Client: The target is a UrcA family protein from Methylomagnum ishizawai: MTPPARAALIGALLAFAAAIQAEEGSWEPSTLSPATLDKVRDTLKVYQQCANDETRAHLDDKMDSRQVADLILRNCEDKLNGIKTAFDAEKVPASISERYMRSKRSMAAQQILRVVMAHQAMQSAQAAH

The starting binder is: QRPLSIEEQIDQHGGAKVMKEQNANNIVQLAEDMLKKKGKKMSKKQKKKVMKIALKTAAEILS

A model of the two together, with the target as the first chain:
Amino acid sequence: MTPPARAALIGALLAFAAAIQAEEGSWEPSTLSPATLDKVRDTLKVYQQCANDETRAHLDDKMDSRQVADLILRNCEDKLNGIKTAFDAEKVPASISERYMRSKRSMAAQQILRVVMAHQAMQSAQAAH
Amino acid sequence: QRPLSIEEQIDQHGGAKVMKEQNANNIVQLAEDMLKKKGKKMSKKQKKKVMKIALKTAAEILS
């Protein structure tokens, strides 16, 4: 245990640093372990595979394309849980893991919408003939 | 020289590559399925061209 004065000073510096880190992106942890990186990569593969399979399964649904994308994202949401688990085990702050997962959902949503909207537009053009 | 961000570490560990490849394969599969429904097949040349476009599109989405 450090002397009381050092502990108080260190505690104050840590509290100040933690407040600054609440702004996210200004605090990056040290290198993640290879096992953690493997888990995240494999989780991303499973998530993307789910999104792709669900897109194909719902491509002909008679729903608004945004509603189709929301359904697909909901159906695949649990596939992202491995990322949160891996980050928590490495003591990555929840705000960083949530931002990372939100980024991946956004990327998936954009891809799903592109495919579903293109398909629905093609179907509409064909039906008009 | 600086430590890599979490996003950079995952991307360098194959995370970006896996997502890009999965998206490109999905686009090729969708194109094949659509032609199959119309009784048509993709030639090797057409499949290669669609794969090239799909990879370019996936890279733009990931960047």

Consultant: All structures and binding outcomes here are computed predictions, with no experiments behind them.

Client: The first step is Gly14Asp, at a binder loop glycine that grazes target Arg41. Which way would predicted binding move?

Consultant: Sharply downward. The variant cannot be placed on the target with confidence. The loop may need glycine's flexibility or small size, even with a positive charge nearby.

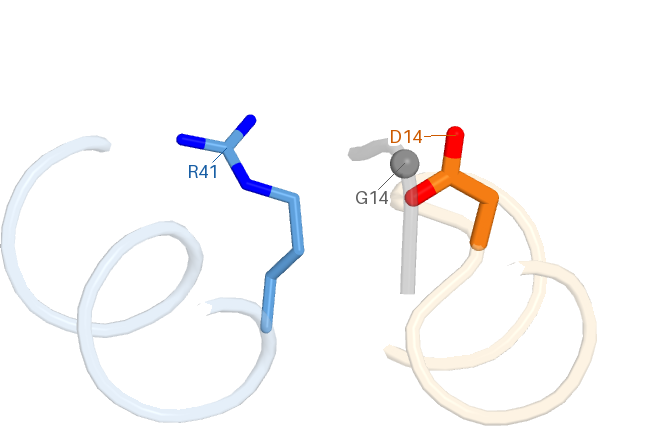
Gly14Asp beside target Arg41, with the old side chain gray, the new one orange and target residues blue. Each close-up shows one of several predicted models, with close polar atoms joined by dashes; a bond that most other predictions lack is treated as absent in the text.

Client: Leu30, in the binder's second helix, rests against target Arg56. Would Leu30Glu make predicted binding worse or better?

Consultant: Worse, and the pose becomes uncertain. Glutamate could in principle pair with arginine, but this spot probably needs a hydrophobic side chain.

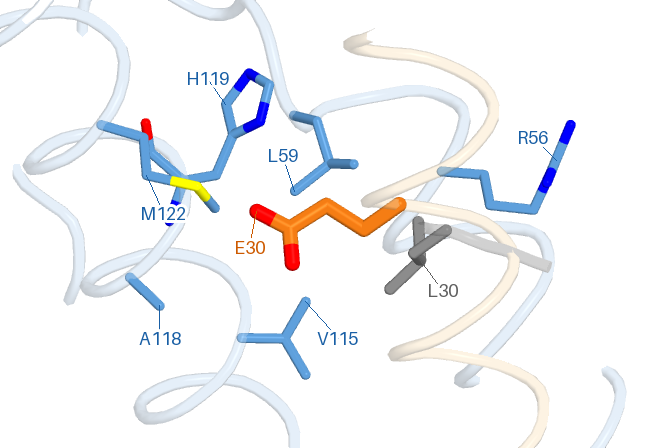
Leu30Glu with target Arg56, Leu59, Val115, His119 and Met122.

Client: Next is Gln9Tyr + His13Thr + Met19Phe. In the binder's first helix, Gln9 touches target Thr31 and hydrogen-bonds to the Leu32 backbone, while His13 touches target Leu37 and hydrogen-bonds to Asp38. Met19, in the second, meets target Leu44 and Lys104. Would I regret ordering this?

Consultant: Probably; predicted binding is far worse, with no reliable pose. Lost hydrogen bonds or bulky rings could be responsible, but no single mutation can be blamed.

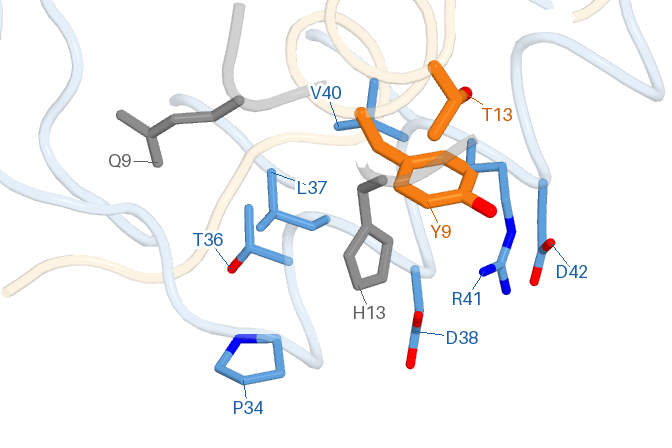
Gln9Tyr and His13Thr laid onto the parent's pose, near target Leu37, Asp38 and Arg41.

Client: Take Gln9Thr alone, changing that same contact with target Thr31 and Leu32. Is it a stronger predicted binder than the parent sequence, or a weaker one?

Consultant: A weaker one, with an uncertain pose. Threonine is probably too short to reach the target backbone as glutamine's amide does.

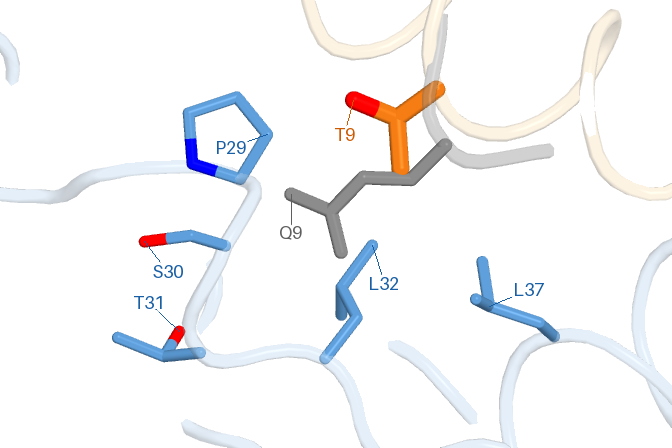
Gln9Thr with target Ser30, Thr31 and Leu32.

Client: Asn26, in the binder's second helix, touches target Asn52 and hydrogen-bonds to Arg56. True or false: with Asn26Leu, predicted binding falls below the parent's.

Consultant: False; it is predicted to bind far better. Leucine gives up the hydrogen bond but lies against both residues. Binder Met19 gains target Gln48 and binder Asn23 bonds to target Gln111, though binder Leu30 leaves target Arg56. Covering the nonpolar parts of polar side chains seems worth more here than that bond. This becomes the parent sequence.

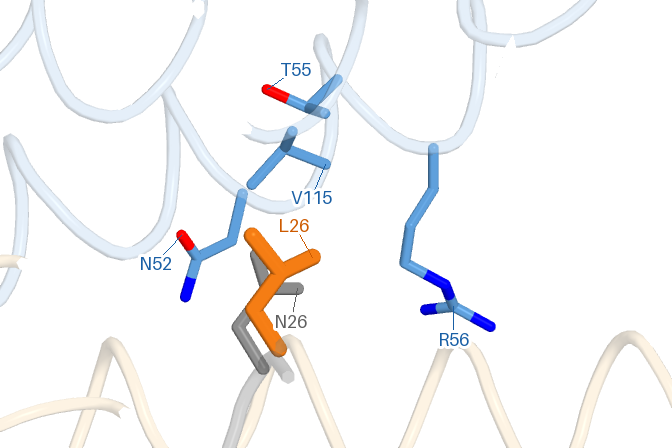
Asn26Leu with target Asn52, Thr55, Arg56 and Val115.

Client: Gly15, early in the binder's second helix, skims target Arg41 and Leu44. True or false: Gly15Glu changes predicted binding very little.

Consultant: False; it deteriorates badly, even though glutamate touches target Leu44 and forms a salt bridge with Lys104. Those contacts don't explain the loss. Perhaps a charge is costly in so close a space.

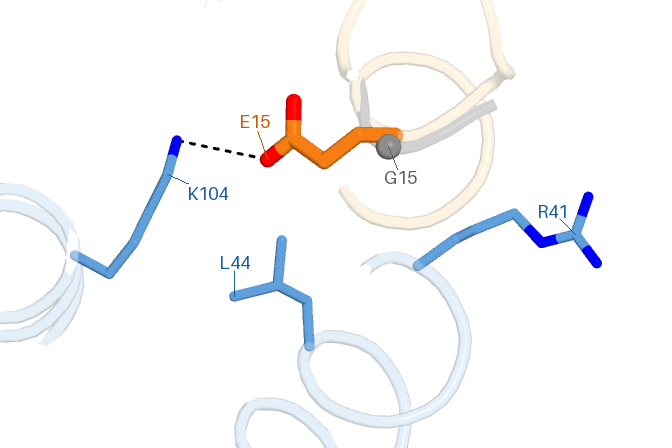
Gly15Glu with target Arg41, Leu44 and Lys104.

Client: Glu7, in the binder's first helix, leans on target Tyr100. In what direction, if any, would Glu7Leu move predicted binding?

Consultant: Downward. Leucine keeps that contact, while binder Gln22 loses target Lys45. The negative charge may be useful with target Lys104 nearby.

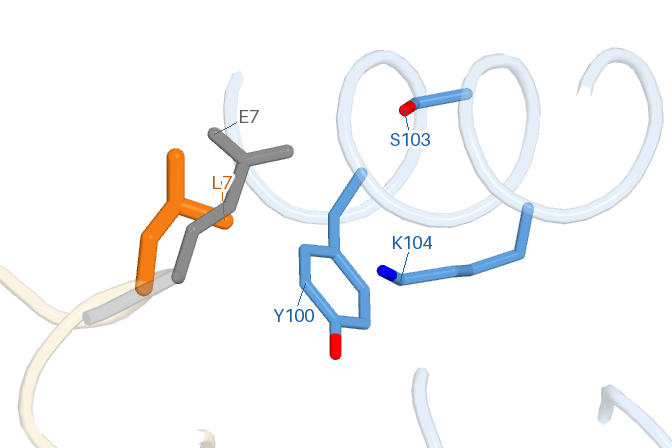
Glu7Leu with target Tyr100, Ser103 and Lys104.

Client: Gln22, in the binder's second helix, lies against target Lys45 and Gln48, with a backbone hydrogen bond to Asn52. Would Gln22Ser be worse or better?

Consultant: Neither, by prediction. Serine loses target Lys45, keeps the rest and adds a hydrogen bond to Asn52, plausibly an even trade. The parent sequence stays.

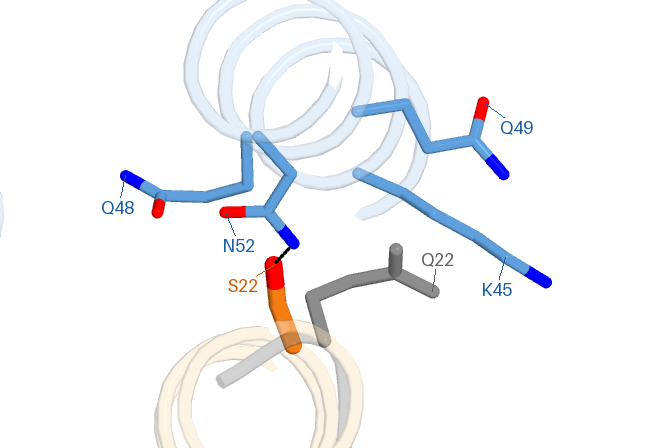
Gln22Ser with target Lys45, Gln48, Gln49 and Asn52.

Client: Binder Met19 now rests on target Gln48. Is Met19Ser something I'd regret ordering?

Consultant: Probably; predicted binding gets worse. Serine hardly reaches that glutamine, and likely leaves empty the space that methionine's long nonpolar chain fills.

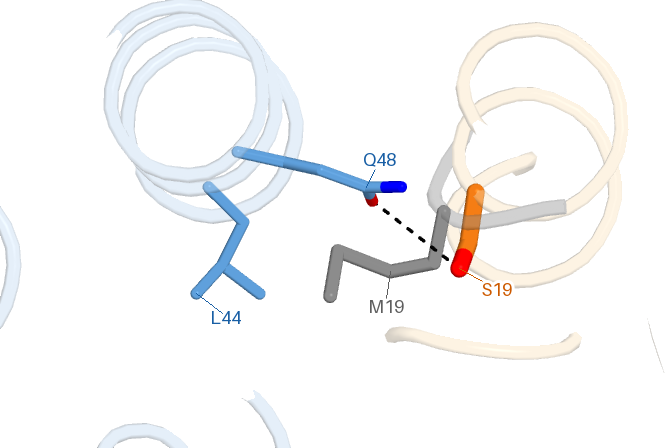
Met19Ser with target Leu44 and Gln48.

Client: Lys38, late in the binder's second helix, has no lasting target contact. Does Lys38Asn give a stronger predicted binder or a weaker one?

Consultant: A stronger one. Asparagine touches and hydrogen-bonds to target Gln126, so a short amide seems to suit this edge. Binder Met19 also gains target Leu44, Tyr47 and Met107, although binder contacts with target Arg56 and Gln111 loosen. Lys38Asn joins Asn26Leu in the parent sequence.

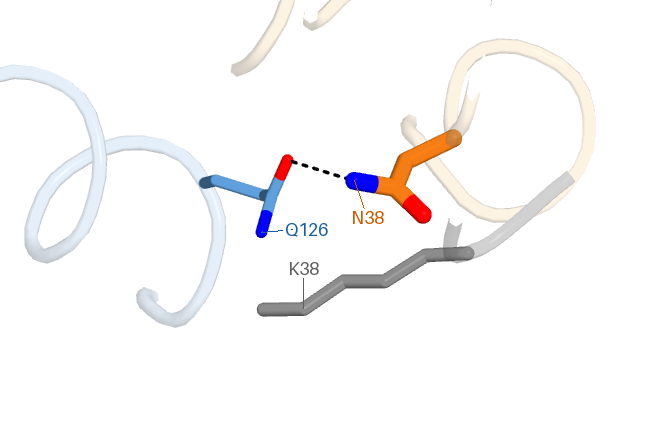
Lys38Asn with target Gln126, the old binder laid onto the new pose.

Client: Met34, in the same binder helix, sits against target Met122, Gln123 and Gln126. True or false: with Met34Glu, it no longer binds as well as the parent.

Consultant: True, it is predicted to bind far less well. Glutamate only brushes target Met122 and Gln126, and binder Met19 loses target Tyr47 and Met107. New contacts with target Arg56 and Asp60 don't compensate. A charge is probably a poor substitute for methionine's nonpolar surface.

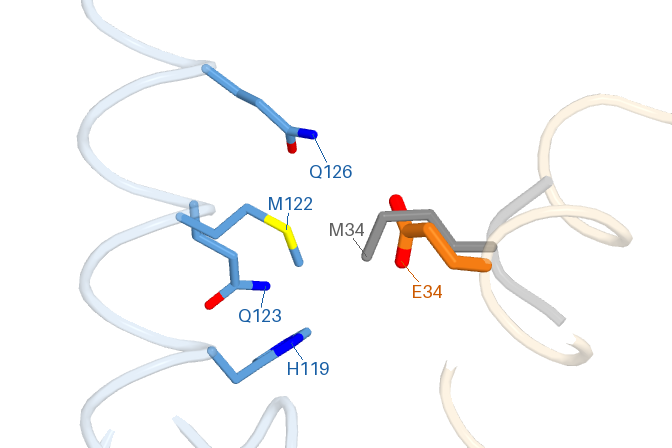
Met34Glu with target His119, Met122, Gln123 and Gln126.

Client: Now Gln22Ser + Leu30Ile + Met34Glu. Binder Gln22 currently engages target Lys45, Gln48, Gln49 and Asn52, binder Leu30 touches target Leu59, and Met34 is as before. True or false: predicted binding changes very little.

Consultant: False; it deteriorates. Ser22 holds target Gln48 and Asn52, and Ile30 keeps target Leu59, but Glu34 leaves its patch and approaches the like charge of target Asp60. Given its result alone, Met34Glu is the likeliest cause.

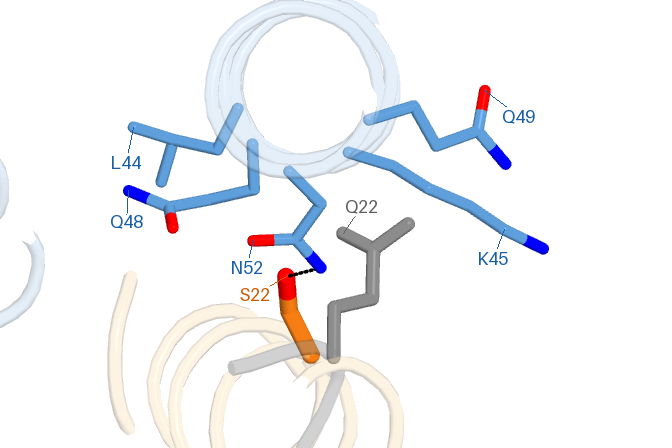
Gln22Ser with target Lys45, Gln48, Gln49 and Asn52.

Client: Consider Ile10Met + Asn23Ala + Lys49Glu, one in each binder helix. Ile10 touches target Val40, Phe87 and Tyr100, Asn23 touches target Gln111, and Lys49 touches target Ala125. Which way would predicted binding move?

Consultant: Upward. Met10 keeps target Val40 and Tyr100 and trades Phe87 for Leu37 and Arg41. Ala23 and Glu49 keep their positions' partners, and binder Ile6, Ala16 and Met19 gain contacts. Flexible methionine may fit the hydrophobic patch better, but the credit can't be divided. All three enter the parent sequence.

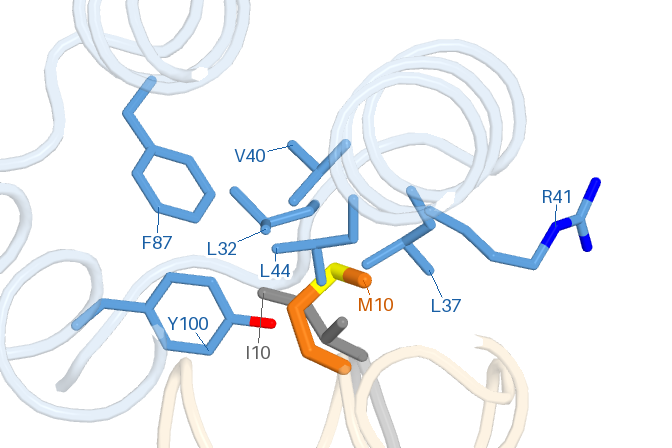
Ile10Met with target Leu37, Val40, Arg41, Phe87 and Tyr100.

Client: Pro3, in the binder's opening loop, touches target Glu28. Would Pro3Lys make predicted binding worse or better?

Consultant: Neither. Lysine forms a salt bridge with that glutamate, but a pair at the rim, probably exposed to water, may add little. The parent sequence keeps proline.

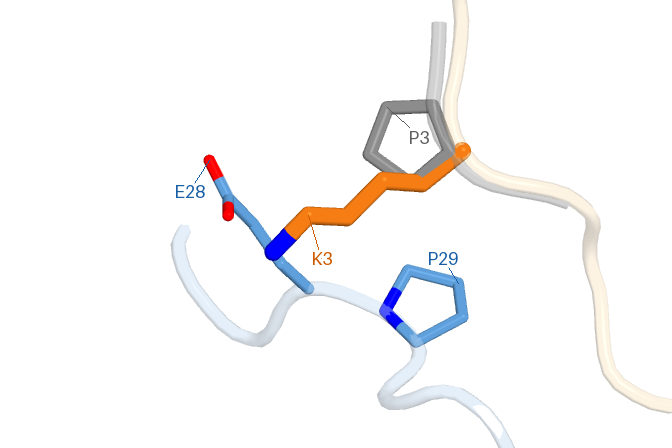
Pro3Lys with target Glu28 and Pro29.

Client: Next, Met19His + Lys20Asn + Gln29Ala, all in the binder's second helix. Met19 nestles among target Leu44, Tyr47, Gln48, Lys104, Met107 and Ala108. Lys20 grazes target Met107 and Gln111, and Gln29 hydrogen-bonds to target Arg56. Would I regret ordering it?

Consultant: Probably; predicted binding is much worse. His19 hydrogen-bonds to target Gln48 and reaches Gln111 but loses Leu44, Tyr47 and Lys104. Asn20 and Ala29 make only glancing contact. A polar ring may fill methionine's pocket poorly, though the other mutations could share the blame.

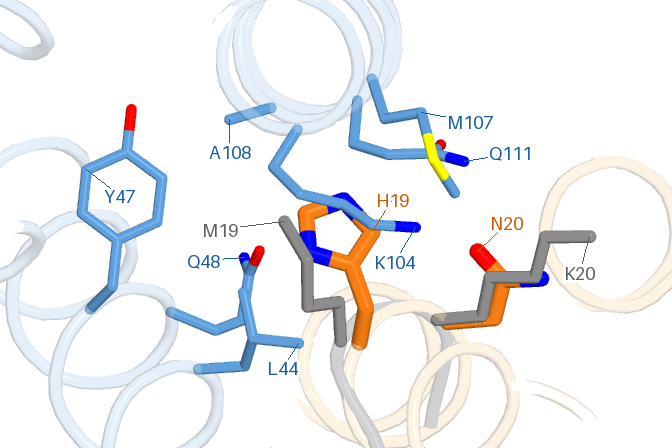
Met19His and Lys20Asn with target Leu44, Tyr47, Gln48, Met107 and Gln111.

Client: Leu4, in the binder's opening loop, just brushes target Pro29. Is Leu4Ile a stronger predicted binder or a weaker one?

Consultant: Neither; it is equivalent. Isoleucine makes the same faint contact, so the position probably contributes little. The parent sequence stays.

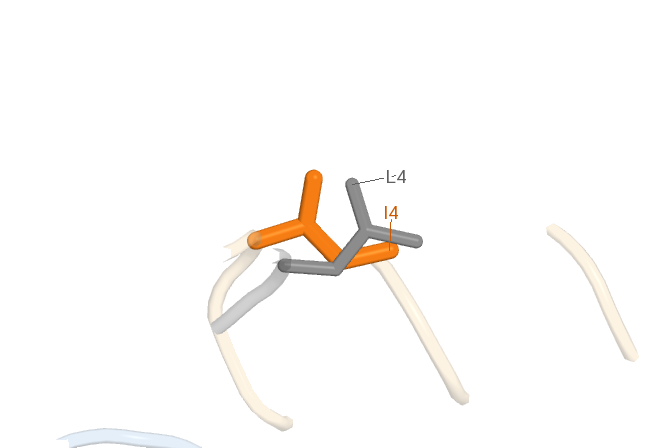
Leu4Ile, with no target residue close enough to draw.

Client: Take Ile6Leu + Leu30Ile + Asp33Glu. Ile6, in the binder's first helix, touches target Leu32, Phe87, Val92 and Ile96. In the second, Leu30 touches target Arg56, Leu59 and His119, and Asp33 forms a salt bridge with target Arg56. True or false: predicted binding falls below the parent's.

Consultant: False; it is predicted to bind about as well. Leu6 trades target Leu32 for Tyr100, Ile30 keeps only target Leu59, and Glu33 retains the salt bridge. Each mutation preserves the side chain's character, which likely explains the tolerance. None is carried forward.

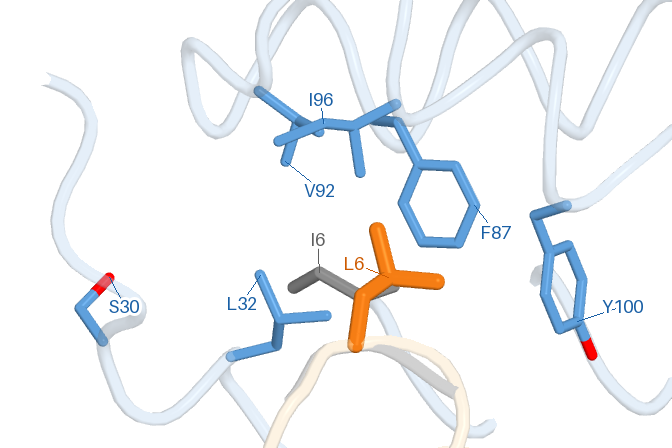
Ile6Leu with target Leu32, Phe87, Val92, Ile96 and Tyr100.

Client: Which design comes out best overall?

Consultant: The one carrying Ile10Met + Asn23Ala + Asn26Leu + Lys38Asn + Lys49Glu. It has a confidently modelled interface and is predicted to bind far better than the start: QRPLSIEEQMDQHGGAKVMKEQAANLIVQLAEDMLKKNGKKMSKKQKKEVMKIALKTAAEILS

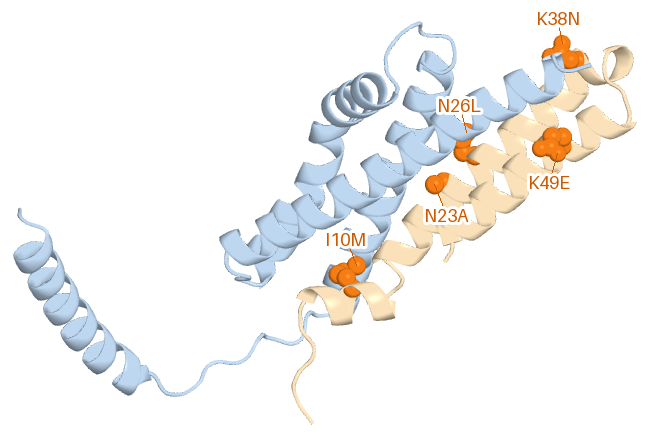
The final complex, with the target pale blue, the binder pale orange and side chains that differ from the start as orange spheres.

Client: So what does this target want from a binder?

Consultant: The predictions favor hydrophobic side chains along the interface. Binder positions 6 and 10 cover the target patch around Val40, Phe87 and Tyr100, and Met19 fills the pocket by target Leu44, Tyr47 and Met107. Leu26, the largest single gain, lies over target Asn52 and Arg56, with binder Leu30 beside it and Met34 on target Met122. The third helix adds Val50 and Ile53 against that same methionine, though neither is varied here.

Around these, the predictions favor polar partners: binder Gln9 for the target backbone at Leu32, Glu7 for target Lys104 and Asn38 for target Gln126. Binder His13 with target Asp38, and an acid at 33 with target Arg56, also fit, but are never changed alone. Binder positions 3, 4 and 22 show some tolerance.

They argue against acids in place of binder Gly14, Gly15, Leu30 or Met34, against shortening Gln9 or Met19, and against leucine at 7. A new salt bridge is not enough by itself to improve predicted binding.